# Varying a nanobody against a limonene-1,2-epoxide hydrolase domain

The starting design is a 119-residue nanobody with no settled position on its target, a limonene-1,2-epoxide hydrolase domain-containing protein from Actinomycetota. All structures here are computer predictions, and each outcome is calculated from the modelled interface rather than measured.

The target sequence: MSSPVDVVRHFCALMEQRDAEALRPLLAEGAVYQNVGMPAFTGPDAIVENMAAQFAMFPDAYAFEIVNLASDGSVVLTERLDYIQAPDGSKPAIPVMGTFVVDDEGRITRWTDYFDLNLIMKLMQGEDISALVPATA

The starting nanobody: QLQLVESGGGLVQPGGSLRLSCEASGFTLKGSILYWYRQAPGKQRELVAFIIFPYFAPYADSVKGRFTISRDNAKNTVYLQMNSLRPEDTAIYYCAKSDPGSPPLSLYWGKGTPVTVSS

Residues are numbered sequentially along each chain, not by an antibody convention, and CDR1, CDR2 and CDR3 are the nanobody's binding loops. Each design is made from the running best, initially the starting sequence, and compared with it.

## Design 1: Gly31Tyr + Phe50Trp

The binder gains an aromatic side chain at Gly31 in CDR1 and a larger ring at Phe50 in CDR2. With the starting pose uncertain, neither old residue has identifiable partners.

The pair is computed to be unfavorable and is dropped. The nanobody still cannot be placed reliably, so contacts offer no explanation, and either mutation could be responsible.

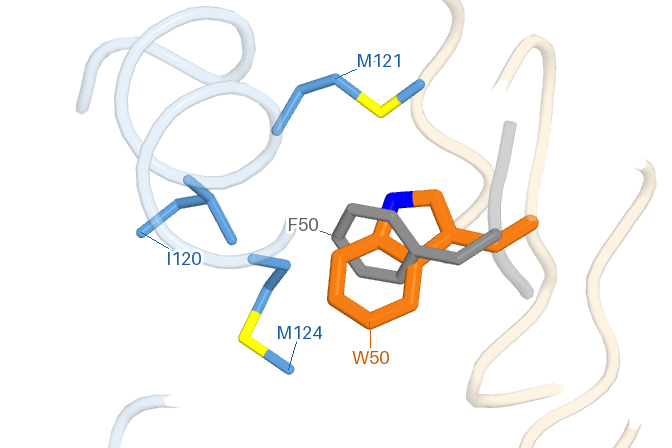
Phe50Trp beside target Ile120, Met121 and Met124, with the old side chain in gray, the new one in orange and target residues in blue. These views use one predicted model apiece and draw its polar contacts as dashes; the text follows the consensus of the predictions, so the two can differ.

## Design 2: Leu105Arg

In CDR3, the binder's hydrophobic Leu105, whose contacts are unknown, becomes a long, positively charged arginine.

Predicted affinity stays about the same, and the start remains the running best. The pose is still unresolved, leaving no structural account of this tolerance.

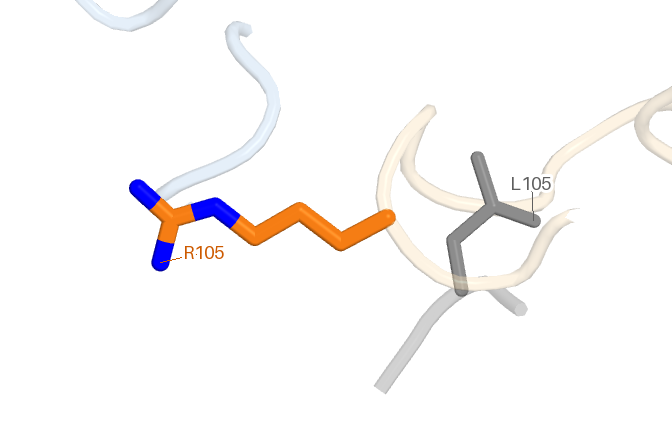
Leu105Arg, with the old binder overlaid on the new pose and no target residue near enough to draw.

## Design 3: Phe50Tyr

This mutation adds a hydroxyl to the ring of the binder's Phe50, which has no assigned contacts in the start.

It is expected to reduce affinity, so phenylalanine stays. A polar tip may suit this position poorly, though without a dependable pose that is only a guess.

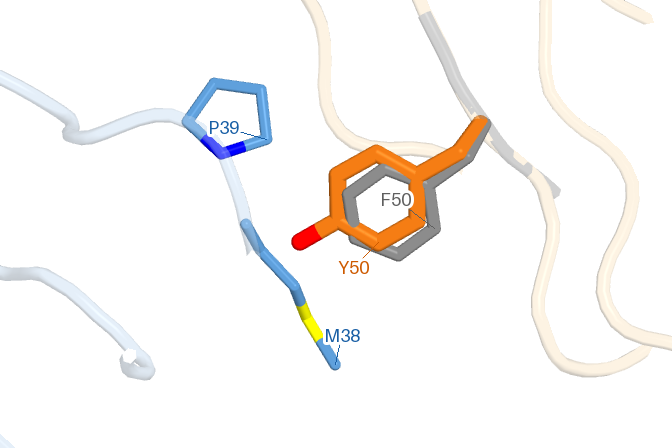
Phe50Tyr with target Met38 and Pro39, the old binder superimposed on the new pose.

## Design 4: Phe53Lys + Phe56Gln

The binder's CDR2 rings Phe53 and Phe56, their partners undetermined, give way to a charged lysine and a polar glutamine.

The computed effect is unfavorable, and both mutations are discarded. No clear binding arrangement emerges. Lost hydrophobic surface is a plausible cause, but it cannot be assigned to either position.

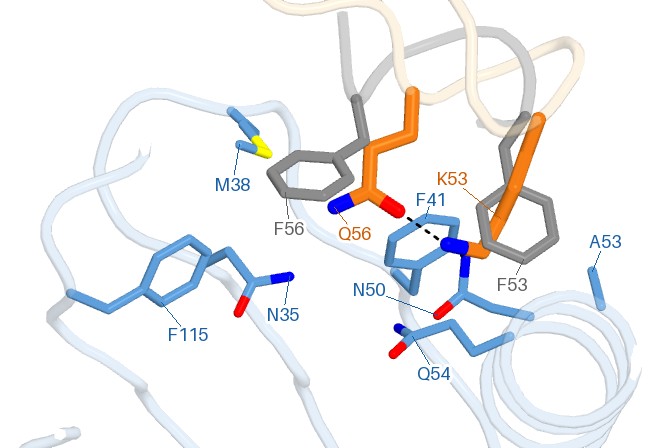
Phe53Lys + Phe56Gln among target Asn35, Met38, Phe41, Asn50, Ala53, Gln54 and Phe115.

## Design 5: Phe53Leu + Phe56Thr

The same binder phenylalanines now become leucine, which is still hydrophobic, and threonine, which is small and partly polar.

This combination is also expected to reduce affinity and is set aside. Its placement remains doubtful. Both attempts remove the aromatic rings, suggesting that at least one of them is useful.

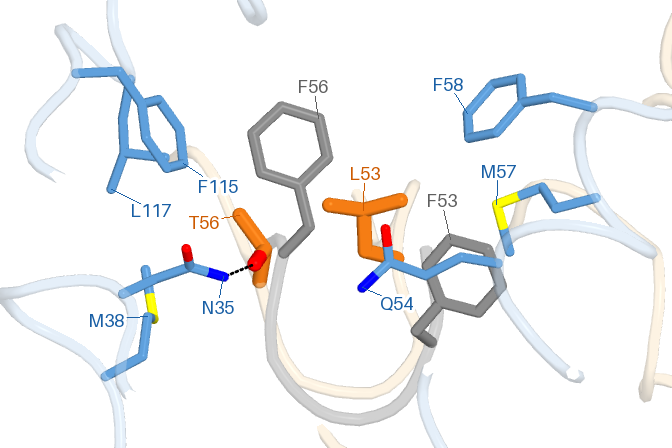
Phe53Leu + Phe56Thr with target Asn35, Met38, Gln54, Met57, Phe58, Phe115 and Leu117, the old binder overlaid on the new pose.

## Design 6: Tyr35Asn + Phe50Met

The binder's Tyr35 in CDR1 shrinks to asparagine, while Phe50 becomes a flexible methionine. Neither ring can be located against the target in the start.

Together the mutations are computed to be unfavorable, leaving the running best unchanged. The model is again too uncertain to show why, or which mutation matters more.

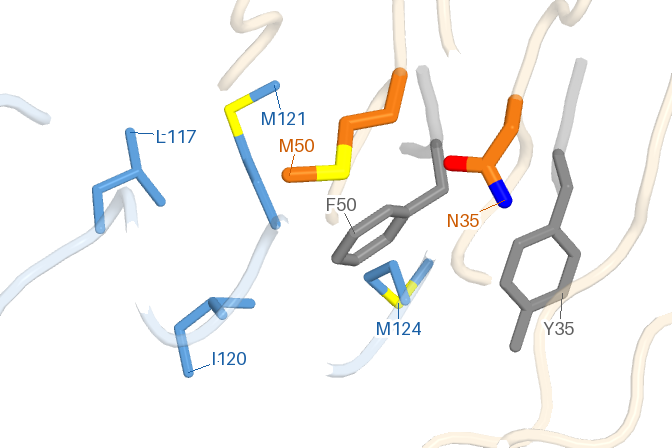
Tyr35Asn + Phe50Met near target Leu117, Ile120, Met121 and Met124.

## Design 7: Leu105Lys

Lysine replaces the binder's Leu105, the CDR3 residue still without known partners.

Expected affinity is essentially unchanged, and leucine is retained. The pose stays ambiguous. Lysine and arginine behave alike here, which suggests that the starting design depends little on this side chain.

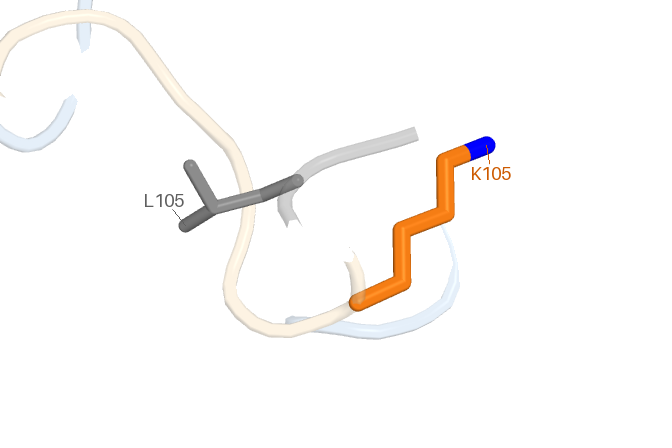
Leu105Lys, with the old binder superimposed on the new pose and no target residue within drawing range.

## Design 8: Ile52Met + Pro104Phe

The binder's branched Ile52 in CDR2 becomes methionine, and its rigid Pro104 in CDR3 becomes phenylalanine. Neither old residue has contacts that can be trusted.

The pair is expected to enhance affinity and becomes the running best. The nanobody now takes a defined position: Met52 rests against target Met57, and Phe104 lies against target Ile84, Pro92, Leu123 and Met124. A broad ring probably suits that hydrophobic patch, while a flexible methionine may adapt well to its neighbor. Since the mutations arrive together, neither can take sole credit.

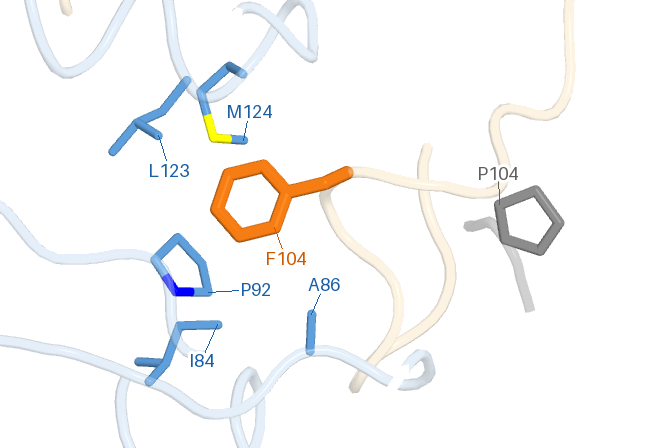
Pro104Phe with target Ile84, Ala86, Pro92, Leu123 and Met124, the old binder overlaid on the new pose.

## Design 9: Phe50Trp

In the new running best, the binder's Phe50 sits against Ile120, Met121 and Met124 on a target helix. This design enlarges it to tryptophan.

The mutation is computed to be strongly unfavorable and is not kept. The defined pose disappears. Tryptophan may be too bulky for the space against the helix, and the earlier tyrosine result also fits a site with little room beyond a plain phenyl ring.

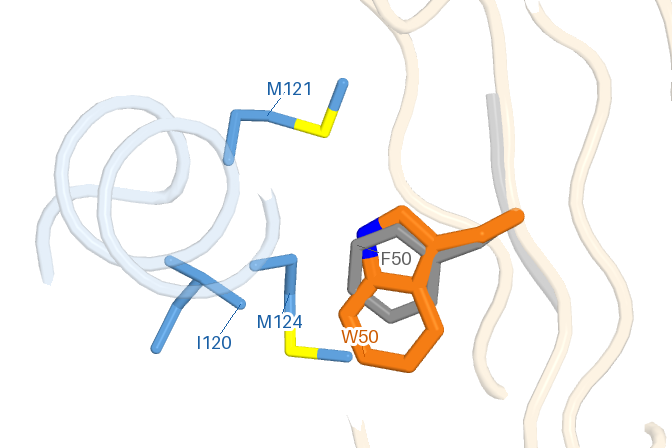
Phe50Trp with target Ile120, Met121 and Met124, the variant overlaid on the earlier design's pose.

## Design 10: Pro58Val

The binder's Pro58, in CDR2, touches target Met38, Leu117 and Met121. Valine takes its place.

The change is computed to be favorable and joins the running best. Val58 keeps target Leu117 and Met121 but no longer reaches Met38. Elsewhere, hydrogen bonds are lost between the binder's Leu47 backbone and target Gln125, and between binder Asp61 and target Asn118. These contacts do not explain the gain, though removing proline's backbone constraint may let the segment sit more comfortably.

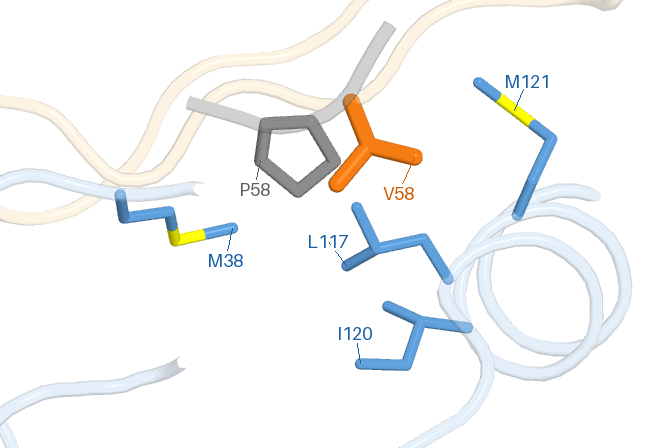
Pro58Val beside target Met38, Leu117, Ile120 and Met121.

## Design 11: Phe53Asn + Phe56Val

The binder's Phe53 leans on Ala53, Gln54 and Met57 of a target helix, while its Phe56 meets target Met38, Phe115 and Ile120. They become asparagine and valine, respectively.

This is expected to reduce affinity sharply, so both rings stay. The variant has no reliable pose, probably because shorter side chains cannot cover the same largely nonpolar surfaces. That reading fits all the replacements tried at this pair, although none separates the positions.

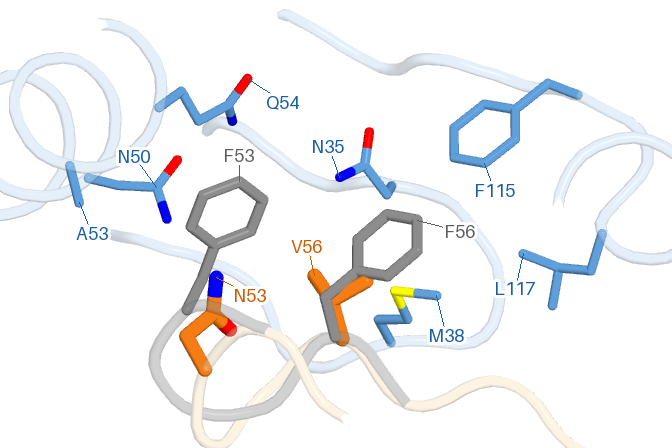
Phe53Asn + Phe56Val with target Asn35, Met38, Asn50, Ala53, Gln54, Phe115 and Leu117, the variant placed on the earlier design's pose.

## Design 12: Pro54Lys

Pro54 in the binder's CDR2 only grazes target Asn50. Here it becomes lysine.

The mutation is expected to enhance affinity and is carried forward. Lys54 lies against Phe41 in a target loop, while binder Phe104 loses touch with target Pro92 and Leu123. No salt bridge appears, so the benefit may come from lysine's long hydrocarbon stem reaching the ring, or from a freer backbone.

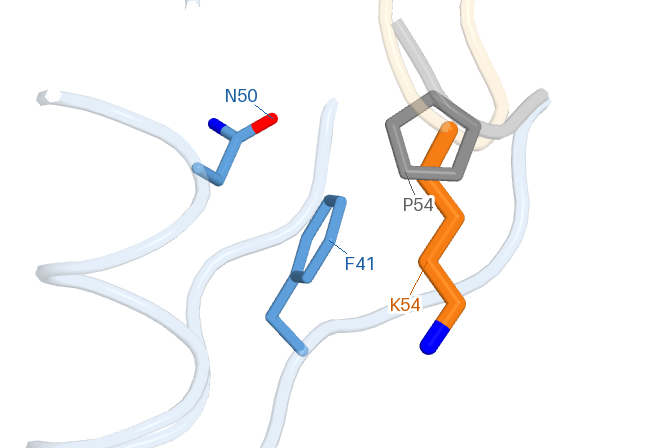
Pro54Lys next to target Phe41 and Asn50.

## Design 13: Phe50Ser

Small, polar serine replaces the binder's Phe50, which still contacts target Ile120, Met121 and Met124.

The computed result is highly unfavorable, and the running best stands. The nanobody can no longer be placed with confidence. Serine presumably leaves the hydrophobic helix face uncovered. With larger and smaller replacements both faring worse, the site appears to select for size as well as nonpolar character.

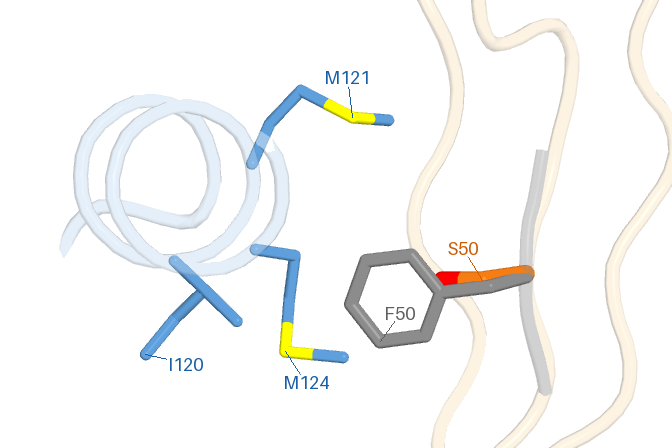
Phe50Ser with target Ile120, Met121 and Met124, the variant superimposed on the earlier design's pose.

## Design 14: Tyr55Gly + Gly101Ser

The binder's Tyr55 in CDR2 rests on target Pro39 and Phe41, and its Gly101 in CDR3 forms a backbone-to-backbone hydrogen bond with target Met57. This design removes the tyrosine side chain and turns the glycine into serine.

The pair is expected to reduce affinity greatly and is rejected. No convincing pose remains. Losing the ring could strip away packing, while serine could crowd or reshape the hydrogen-bonded backbone. Either or both may be responsible.

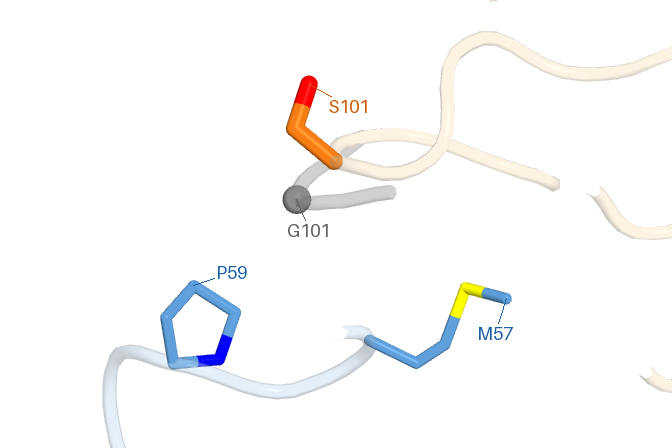
Gly101Ser with target Met57 and Pro59, the variant overlaid on the earlier design's pose.

## Design 15: Tyr35Asn

The binder's Tyr35 presses against target Met124. Its mutation to asparagine, earlier paired with Phe50Met, now comes alone.

It is computed to be very unfavorable, so tyrosine is kept. The pose becomes uncertain, and this time the loss traces to a single position. Aromatic rings pair well with methionine, and asparagine is probably too short and polar to do that job.

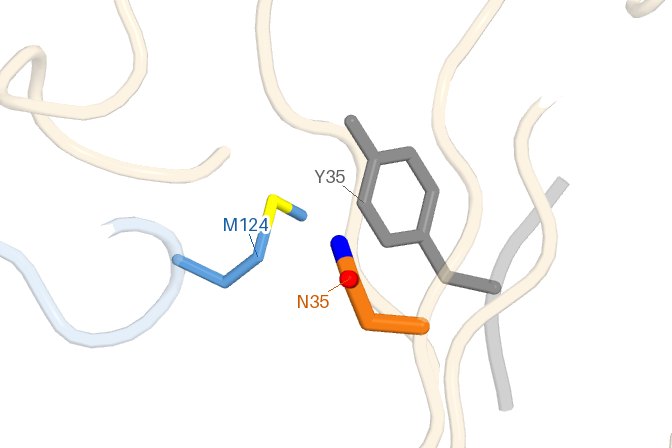
Tyr35Asn beside target Met124.

## Design 16: Tyr59Met

Tyr59 in the binder's CDR2 makes only glancing contact with target Met121. Methionine replaces it.

The mutation is computed to be roughly neutral and is not adopted. Met59 brushes target Met121 just as lightly, and binder Leu105 loses its contact with target Pro87. Both binder positions seem peripheral to the interaction.

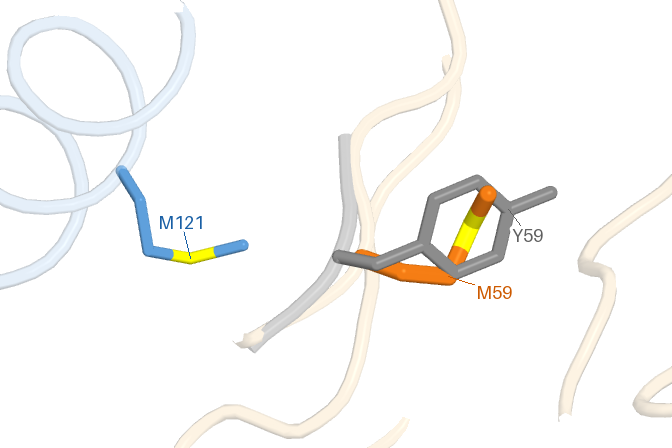
Tyr59Met beside target Met121.

## The best design: Ile52Met + Pro54Lys + Pro58Val + Pro104Phe

Design 12 finishes as the best of the series. Its mutations together are expected to enhance affinity greatly over the start, although its interface is predicted with only moderate confidence.

Its sequence: QLQLVESGGGLVQPGGSLRLSCEASGFTLKGSILYWYRQAPGKQRELVAFIMFKYFAVYADSVKGRFTISRDNAKNTVYLQMNSLRPEDTAIYYCAKSDPGSPFLSLYWGKGTPVTVSS

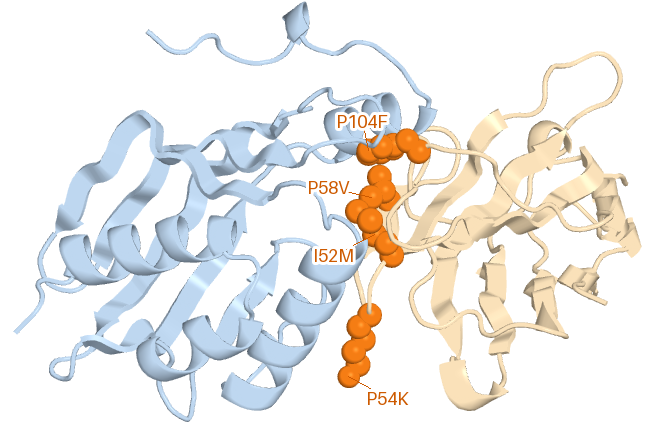
The whole final complex, with the target in pale blue, the binder in pale orange and side chains that differ from the start as orange spheres.

## What this target wants from a binder

The predictions favor broad hydrophobic coverage, especially of the target helix bearing Leu117, Ile120, Met121 and Met124. The binder covers it with Phe50 and Tyr35, supported by Ile33, Val58 and framework Leu47. Phenylalanine is preferred at binder position 50, tyrosine over asparagine at 35, and valine over proline at 58.

Aromatic CDR2 residues extend that surface. Binder Phe53 meets target Ala53, Gln54, Met57 and Phe58, binder Tyr55 covers target Pro39 and Phe41, and binder Phe56 spans target Met38, Phe115 and Ile120. Among these rings, lysine is favored over proline at position 54, where it reaches target Phe41.

In CDR3, Gly101 hydrogen-bonds to the backbone of target Met57, Pro103 rests on target Met57 and Phe58, and Phe104 contacts target Ile84, Ala86 and Met124. The binder's Phe104 and Met52 are favored as a pair, though Met52 is not among the final design's main contacts. Framework Lys64 adds a hydrogen bond to target Asn118, whose value is untested.

Binder positions 59 and 105 tolerate the replacements tried, without predicted gain. The predictions argue against enlarging, shrinking or adding polarity to the binder's Phe50, trading Tyr35 for a short polar residue, removing the rings at 53 and 56 together, or combining the loss of Tyr55 with a side chain at Gly101.